Researcher: The target is UPF0102 protein HUU16_20355 from Omnitrophica bacterium.

Target sequence: MVRRYLTGKGLAILEQNFHTPRGEIDLIARDEATLVFIEVKMRRGNAHGAPAEAVDGRKRRRMLLAALEYLSGFPDSCDCRFDVIALAVDPQGLARLDHFPNAFEATGEDLP

Starting minibinder: MSEEDREFLELARLVARAYATAERRSESWESSVFRTIRKALTVFSIELEILPNVLRYRKNGKTVEISRRTGAIRILN

Modeller: Every structure and outcome here is a computed prediction, not a laboratory measurement.

Researcher: What is the expected effect of Thr21Ala on binding?

Modeller: It is expected to enhance binding greatly. Thr21, on the binder's first helix, lies against the target's Ser72 and hydrogen-bonds to its backbone. Alanine gives up that bond but keeps the contact. Meanwhile the binder's Ala18 reaches target Leu68, and its Arg25 and Glu27 gain hydrogen bonds to the backbone of target Leu71 and Cys78, respectively. The smaller side chain probably lets the helix settle closer. This design becomes the parent, the best so far, on which further substitutions are made.

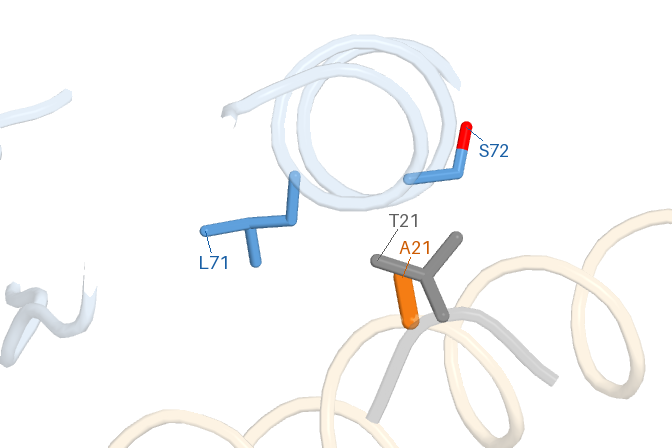
Thr21Ala beside target Leu71 and Ser72, with the old side chain gray, the new one orange and target residues blue. These views use one predicted model apiece and draw its polar contacts as dashes; the text counts only contacts that most of the models share.

Researcher: Verdict on Lys39Gln?

Modeller: Neutral, by prediction. Lys39, on the binder's second helix, rests against target Leu64 and forms a salt bridge with target Asp110. Glutamine keeps only the Leu64 contact, which suggests that the salt bridge adds little. The parent stays.

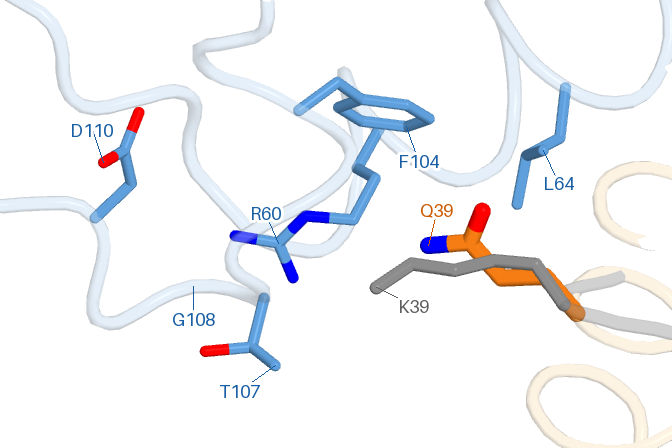
Lys39Gln with target Arg60, Leu64 and Asp110.

Researcher: Is Glu27Met/Ser32Gln/Phe44Gln expected to increase affinity?

Modeller: No, a large decrease is expected. In the parent, Glu27 in the binder's loop and Ser32 on its second helix hydrogen-bond to the target's Cys78 to Cys80 stretch, while Phe44 covers target Arg61 and Leu65. The variant cannot be placed reliably on the target. Methionine lacks glutamate's hydrogen-bonding oxygens, and glutamine is longer than serine and more polar than phenylalanine, so any of the three could be responsible.

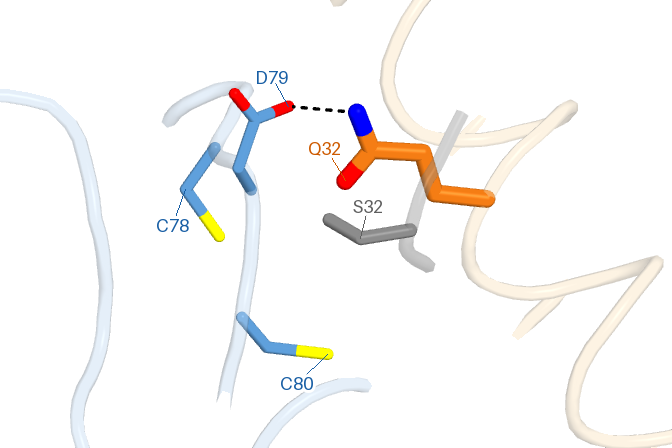
Ser32Gln with target Cys78, Asp79 and Cys80.

Researcher: Any binding benefit from Lys39Ala/Val43Ala/Ile73Leu?

Modeller: Yes, a predicted benefit. Ala39 loses the salt bridge to target Asp110 but keeps target Leu64 and adds Ala106 and Thr107. One helical turn along, Ala43 meets target Arg61, whereas valine met Leu64. The binder's position 73, on a strand, has no lasting target contact with either side chain. Two small, helix-favoring residues may fit this surface more snugly, though no one substitution can take the credit. All three enter the parent.

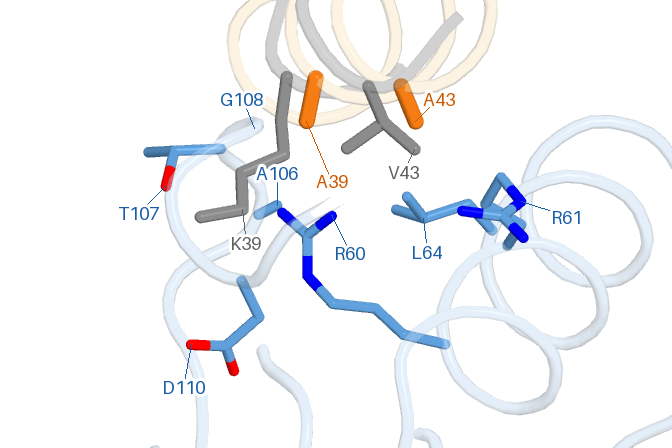
Lys39Ala and Val43Ala with target Arg61, Leu64, Ala106, Thr107 and Asp110.

Researcher: What should Leu11Glu do to binding?

Modeller: It is expected to diminish it. Leu11, on the binder's first helix, sits against target Leu65. Glutamate trades that for a salt bridge with target Arg61, which the binder's Glu7 also picks up. At the same time, the binder's Ala39 and Ala43 lose their hold on target Leu64 and Arg61. The new charge pairs apparently do not repay the lost nonpolar contact.

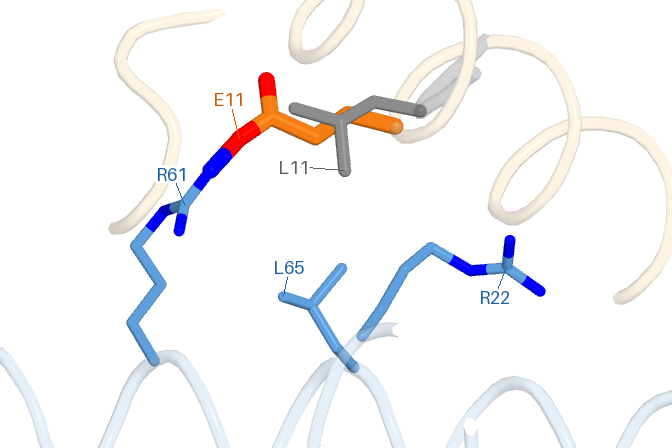
Leu11Glu with target Arg22, Arg61 and Leu65.

Researcher: Your verdict on Val15Trp?

Modeller: Predicted to be detrimental. Val15, on the binder's first helix, only grazes target Leu68. Tryptophan makes fuller contact with it, as does the binder's Ile37, so the contacts do not explain the decline. The large ring may be hard to accommodate.

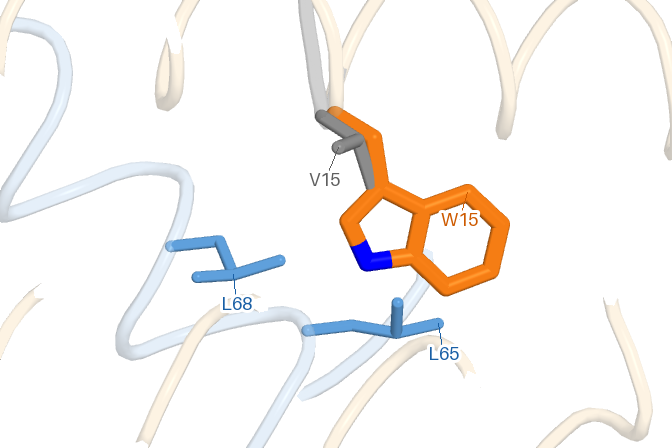
Val15Trp with target Leu65 and Leu68.

Researcher: Should Val33Lys/Arg35Ile/Thr36Glu raise affinity?

Modeller: No, a steep fall is expected. All three lie on the binder's second helix. In the parent, Val33 nestles against target Leu71 and Cys78, Thr36 meets target Phe82, and Arg35 just brushes target Ala106. The variant has no dependable bound arrangement. Putting two charges against a nonpolar patch is a plausible cause, but their effects cannot be separated from that of losing the arginine.

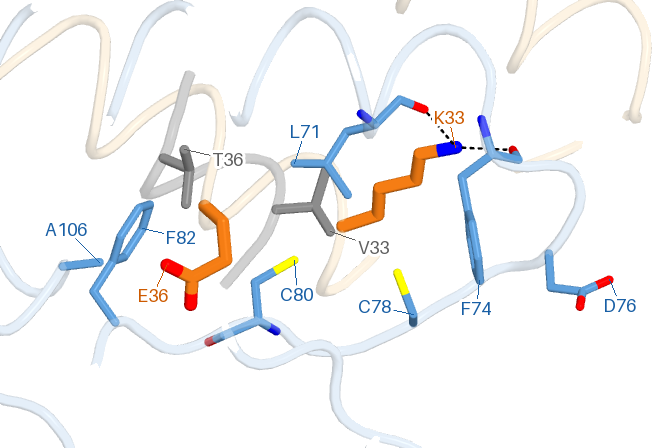
Val33Lys and Thr36Glu with target Leu71, Cys78, Cys80 and Phe82.

Researcher: Does binding gain anything from Ala43Gly?

Modeller: No, it is a predicted liability. The binder's Ala43 touches target Arg61, whereas glycine only skims target Gly108, Leu111 and Pro112. Removing the methyl group probably costs both that contact and some helix stability.

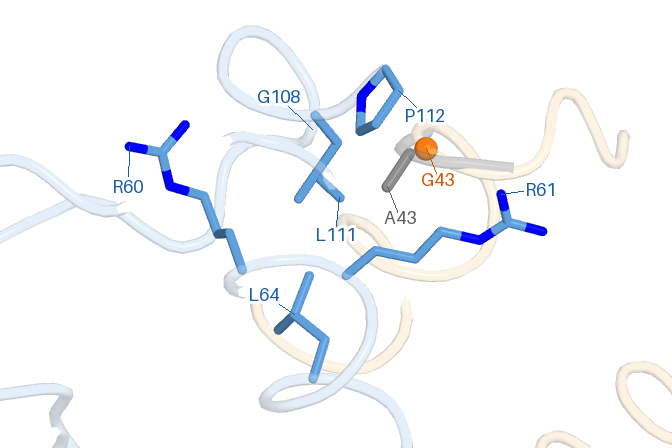
Ala43Gly with target Arg61, Gly108, Leu111 and Pro112.

Researcher: In brief, what is expected of Val33Tyr?

Modeller: Much weaker predicted binding. The binder's Val33 contacts both Leu71 and Cys78 of the target. Tyrosine keeps Leu71 and hydrogen-bonds to its backbone, but loses Cys78. The site seems to suit a compact nonpolar side chain, and an extra hydrogen bond does not make up for a poorer fit.

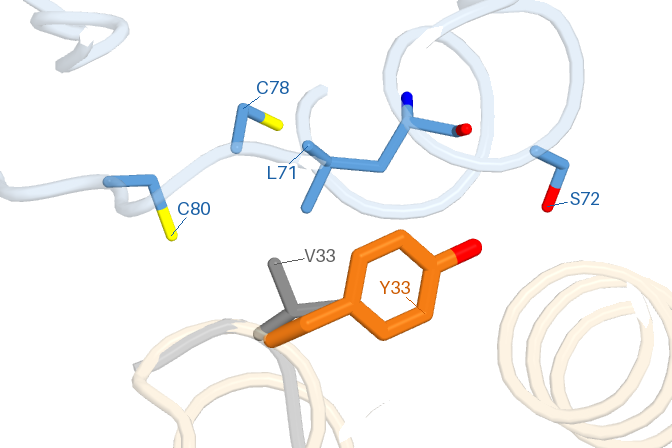
Val33Tyr with target Leu71, Ser72, Cys78 and Cys80.

Researcher: And the verdict on Phe44Val?

Modeller: Beneficial, according to the prediction. On the binder's second helix, valine touches the same target residues as phenylalanine, Arg61 and Leu65. In addition, the binder's Leu11 now reaches target Arg22, and its Ile37 reaches target Leu68. Shedding the ring may let both helices seat better while keeping this spot nonpolar. This design is the new parent.

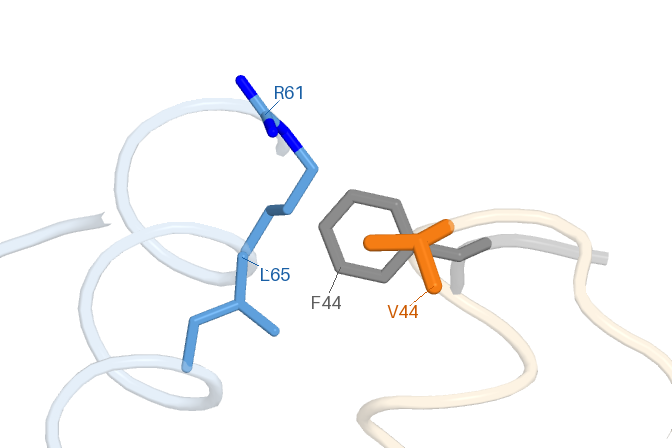
Phe44Val with target Arg61 and Leu65.

Researcher: Is an increase in affinity expected from Ala18Asp/Ile37Leu/Leu41Ala?

Modeller: No, a large decrease is expected. The parent's Ala18 and Ile37, one from each helix, both lean on target Leu68, while its Leu41 has no regular contact with the target. No trustworthy complex emerges for the variant. Aspartate would put a charge beside that leucine, and the other two substitutions might disturb the binder's own packing, so the cause remains open.

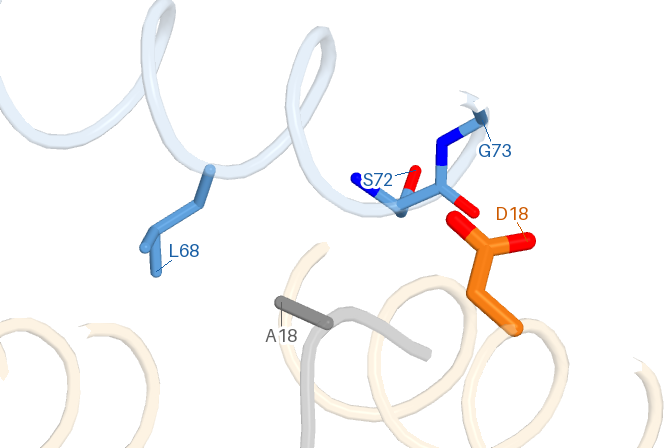
Ala18Asp, with the variant overlaid on the parent's pose, beside target Leu68, Ser72 and Gly73.

Researcher: Any benefit from Ala18Val?

Modeller: None; it is predicted to weaken binding. Valine keeps alanine's contact with target Leu68 and adds Ser72, but its neighbors pay. The binder's Leu14 loses target Leu65, its Ala21 loses target Ser72, and its Arg25 exchanges a backbone hydrogen bond at target Leu71 for one at Pro75. Even this modest extra bulk seems to prop the first helix away from the target.

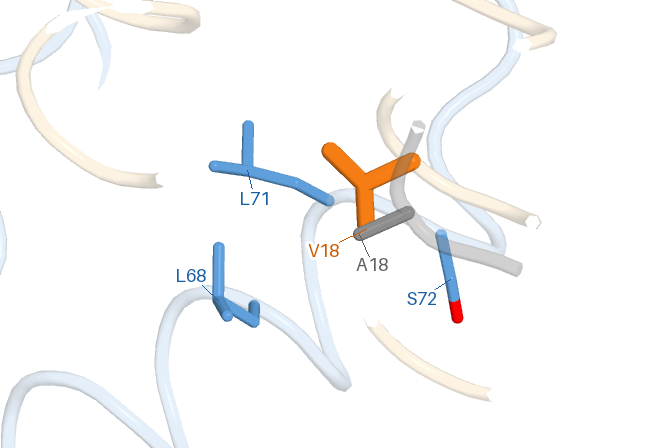
Ala18Val with target Leu68, Leu71 and Ser72.

Researcher: What effect on binding is expected from Ala40Pro?

Modeller: It is expected to diminish binding sharply. Ala40, within the binder's second helix, faces target Leu68, whereas proline meets Leu65. The binder's Ala39, Ala43 and Leu11 lose target Leu64, Arg61 and Arg22, respectively. Proline cannot donate the backbone hydrogen bond a helix needs, so it probably distorts this stretch.

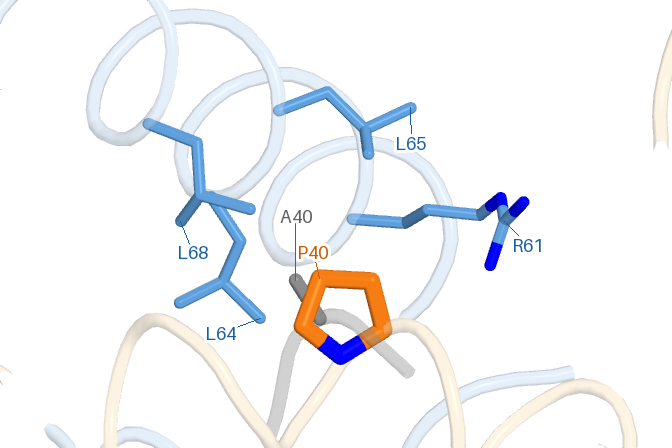
Ala40Pro with target Arg61, Leu64, Leu65 and Leu68.

Researcher: Verdict on Glu27Asn?

Modeller: Predicted to be neutral. In the binder's loop, Glu27 lies against target Ser77 and hydrogen-bonds to it and to the backbone of Cys78. Asparagine keeps only the Cys78 bond, and the binder's Leu14, Arg25 and Ser32 each give up an interaction too. The contacts do not show why this costs so little, but a negative charge appears unnecessary here. The parent keeps glutamate.

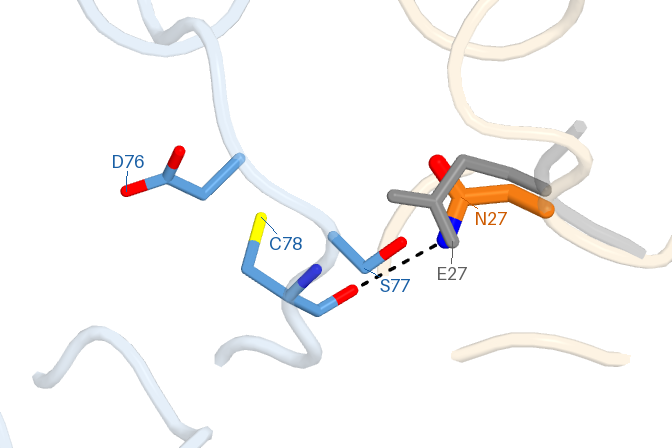
Glu27Asn with target Asp76, Ser77 and Cys78.

Researcher: Is Glu7Asp/Val15Phe/Ala18Asn likely to increase affinity?

Modeller: No, a decrease is expected. All three are on the binder's first helix. Glu7 hardly reaches target Arg22, but aspartate forms salt bridges with Arg22 and Arg61 and touches Leu65. Phe15, like valine, only grazes target Leu68. Asn18 replaces alanine's nonpolar contact with hydrogen bonds to the backbone of target Leu68 and Ser72. The binder shifts, its Glu3 and Glu4 reaching target Arg58 and Arg61 while its Leu11, Ala21 and Arg25 lose interactions. The added polar contacts seem a poor trade for the earlier fit, whichever substitution drives the move.

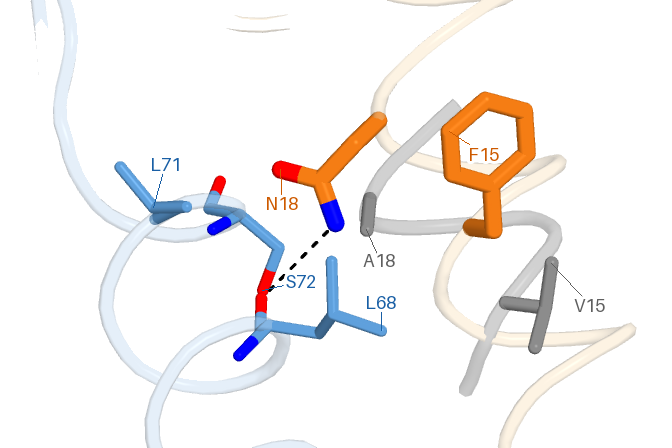
Ala18Asn and Val15Phe with target Leu68, Leu71 and Ser72.

Researcher: Any binding benefit from Arg24Glu/Ala39His/Ala43Gln?

Modeller: No, the set is a predicted liability. The binder's Arg24 brushes target Ser72, and glutamate makes no sustained contact. His39 keeps target Leu64 and swaps Ala106 for Arg60 and Phe104, while Gln43 keeps target Arg61 and adds Leu64. The binder's Arg35 gains a salt bridge with target Glu105, and its Glu27 lies less closely against target Ser77. The contacts give no clear cause, though a preference for alanine at 39 and 43 would fit.

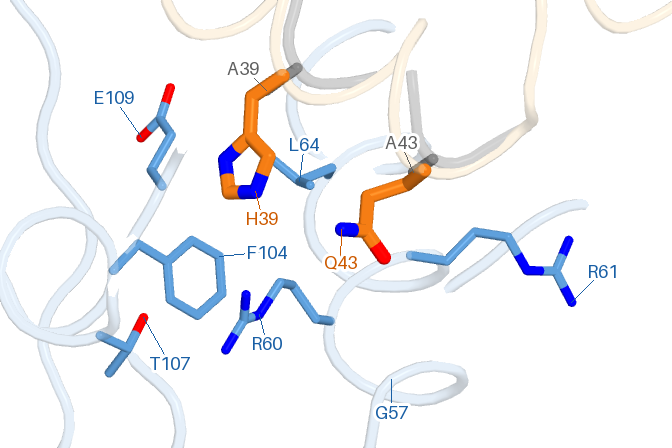
Ala39His and Ala43Gln with target Arg60, Arg61, Leu64 and Phe104.

Researcher: What is the expected effect of Leu14Val/Ala18Gly/Glu27Thr?

Modeller: It is expected to weaken binding greatly. The parent's Leu14 spans target Leu65, Leu68 and Glu69, its Ala18 touches target Leu68, and its Glu27 holds target Ser77 and Cys78. The prediction finds no convincing placement for the variant. Valine and glycine both remove nonpolar surface and favor helices less, which may explain it, though threonine's share is unknown.

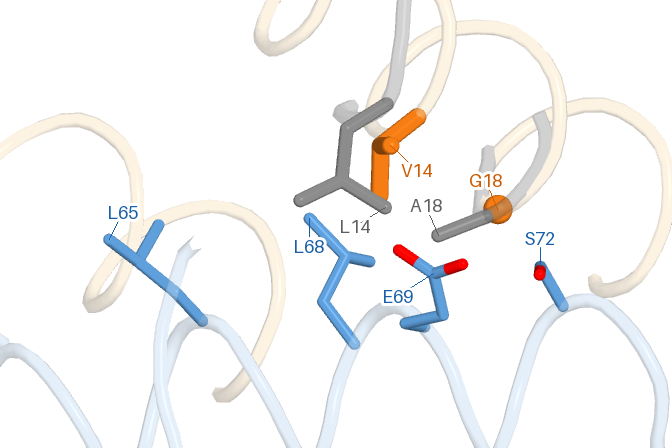
Leu14Val and Ala18Gly with target Leu65, Leu68, Glu69 and Ser72.

Researcher: Your verdict on Ile50Val?

Modeller: Neutral in the prediction. Position 50 is on the binder's first strand, and neither side chain keeps up a contact with the target. The binder's Glu27 sits less closely against target Ser77, at no apparent cost. The parent is unchanged.

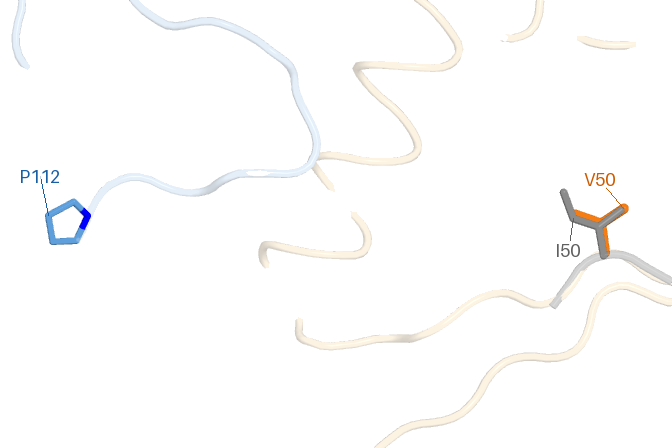
Ile50Val with target Pro112.

Researcher: Is Glu7Arg expected to increase affinity?

Modeller: No, essentially no change is expected. The binder's Glu7 only skims target Arg22, and arginine makes no persistent contact. Tolerating a charge reversal suggests that this position is peripheral. The parent keeps glutamate.

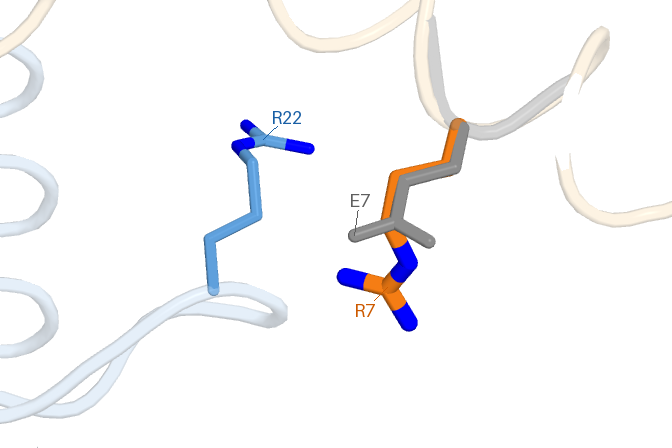
Glu7Arg with target Arg22.

Researcher: Which design comes out best overall?

Modeller: The one carrying Thr21Ala/Lys39Ala/Val43Ala/Phe44Val/Ile73Leu. Its interface is predicted with confidence, and it is expected to bind far better than the starting design.

Final sequence: MSEEDREFLELARLVARAYAAAERRSESWESSVFRTIRAALTAVSIELEILPNVLRYRKNGKTVEISRRTGALRILN

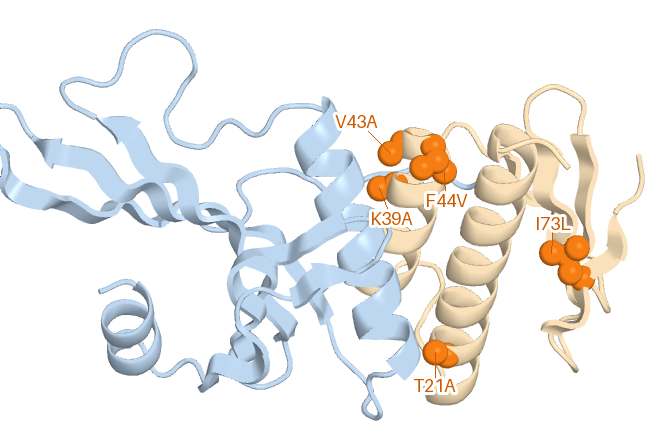
The whole final complex, with the target pale blue, the binder pale orange and side chains that differ from the start as orange spheres.

Researcher: What does this target want from a binder?

Modeller: The predictions favor two helices fitted closely against the target's Leu64, Leu65, Leu68 and Leu71. On the binder, Leu11, Leu14, Val33 and Ile37 supply nonpolar contact, Thr36 meets target Phe82, and valine does better than phenylalanine at 44. Alanine is favored at 18, 21, 39, 40 and 43, although the support for 39 comes only from combined substitutions.

Polar groups belong around that patch. The binder's Arg25, Glu27 and Ser32 hydrogen-bond to the target backbone between Leu71 and Cys80, with asparagine an acceptable alternative at 27. Its Glu10 and Arg17 pair with target Arg22 and Glu69, though neither is varied here.

The predictions disfavor added bulk at binder positions 15, 18 and 33, charge in place of nonpolar contact as at 11, proline at 40 and glycine at 43. For this target, they reward a close fit more consistently than an extra hydrogen bond or salt bridge.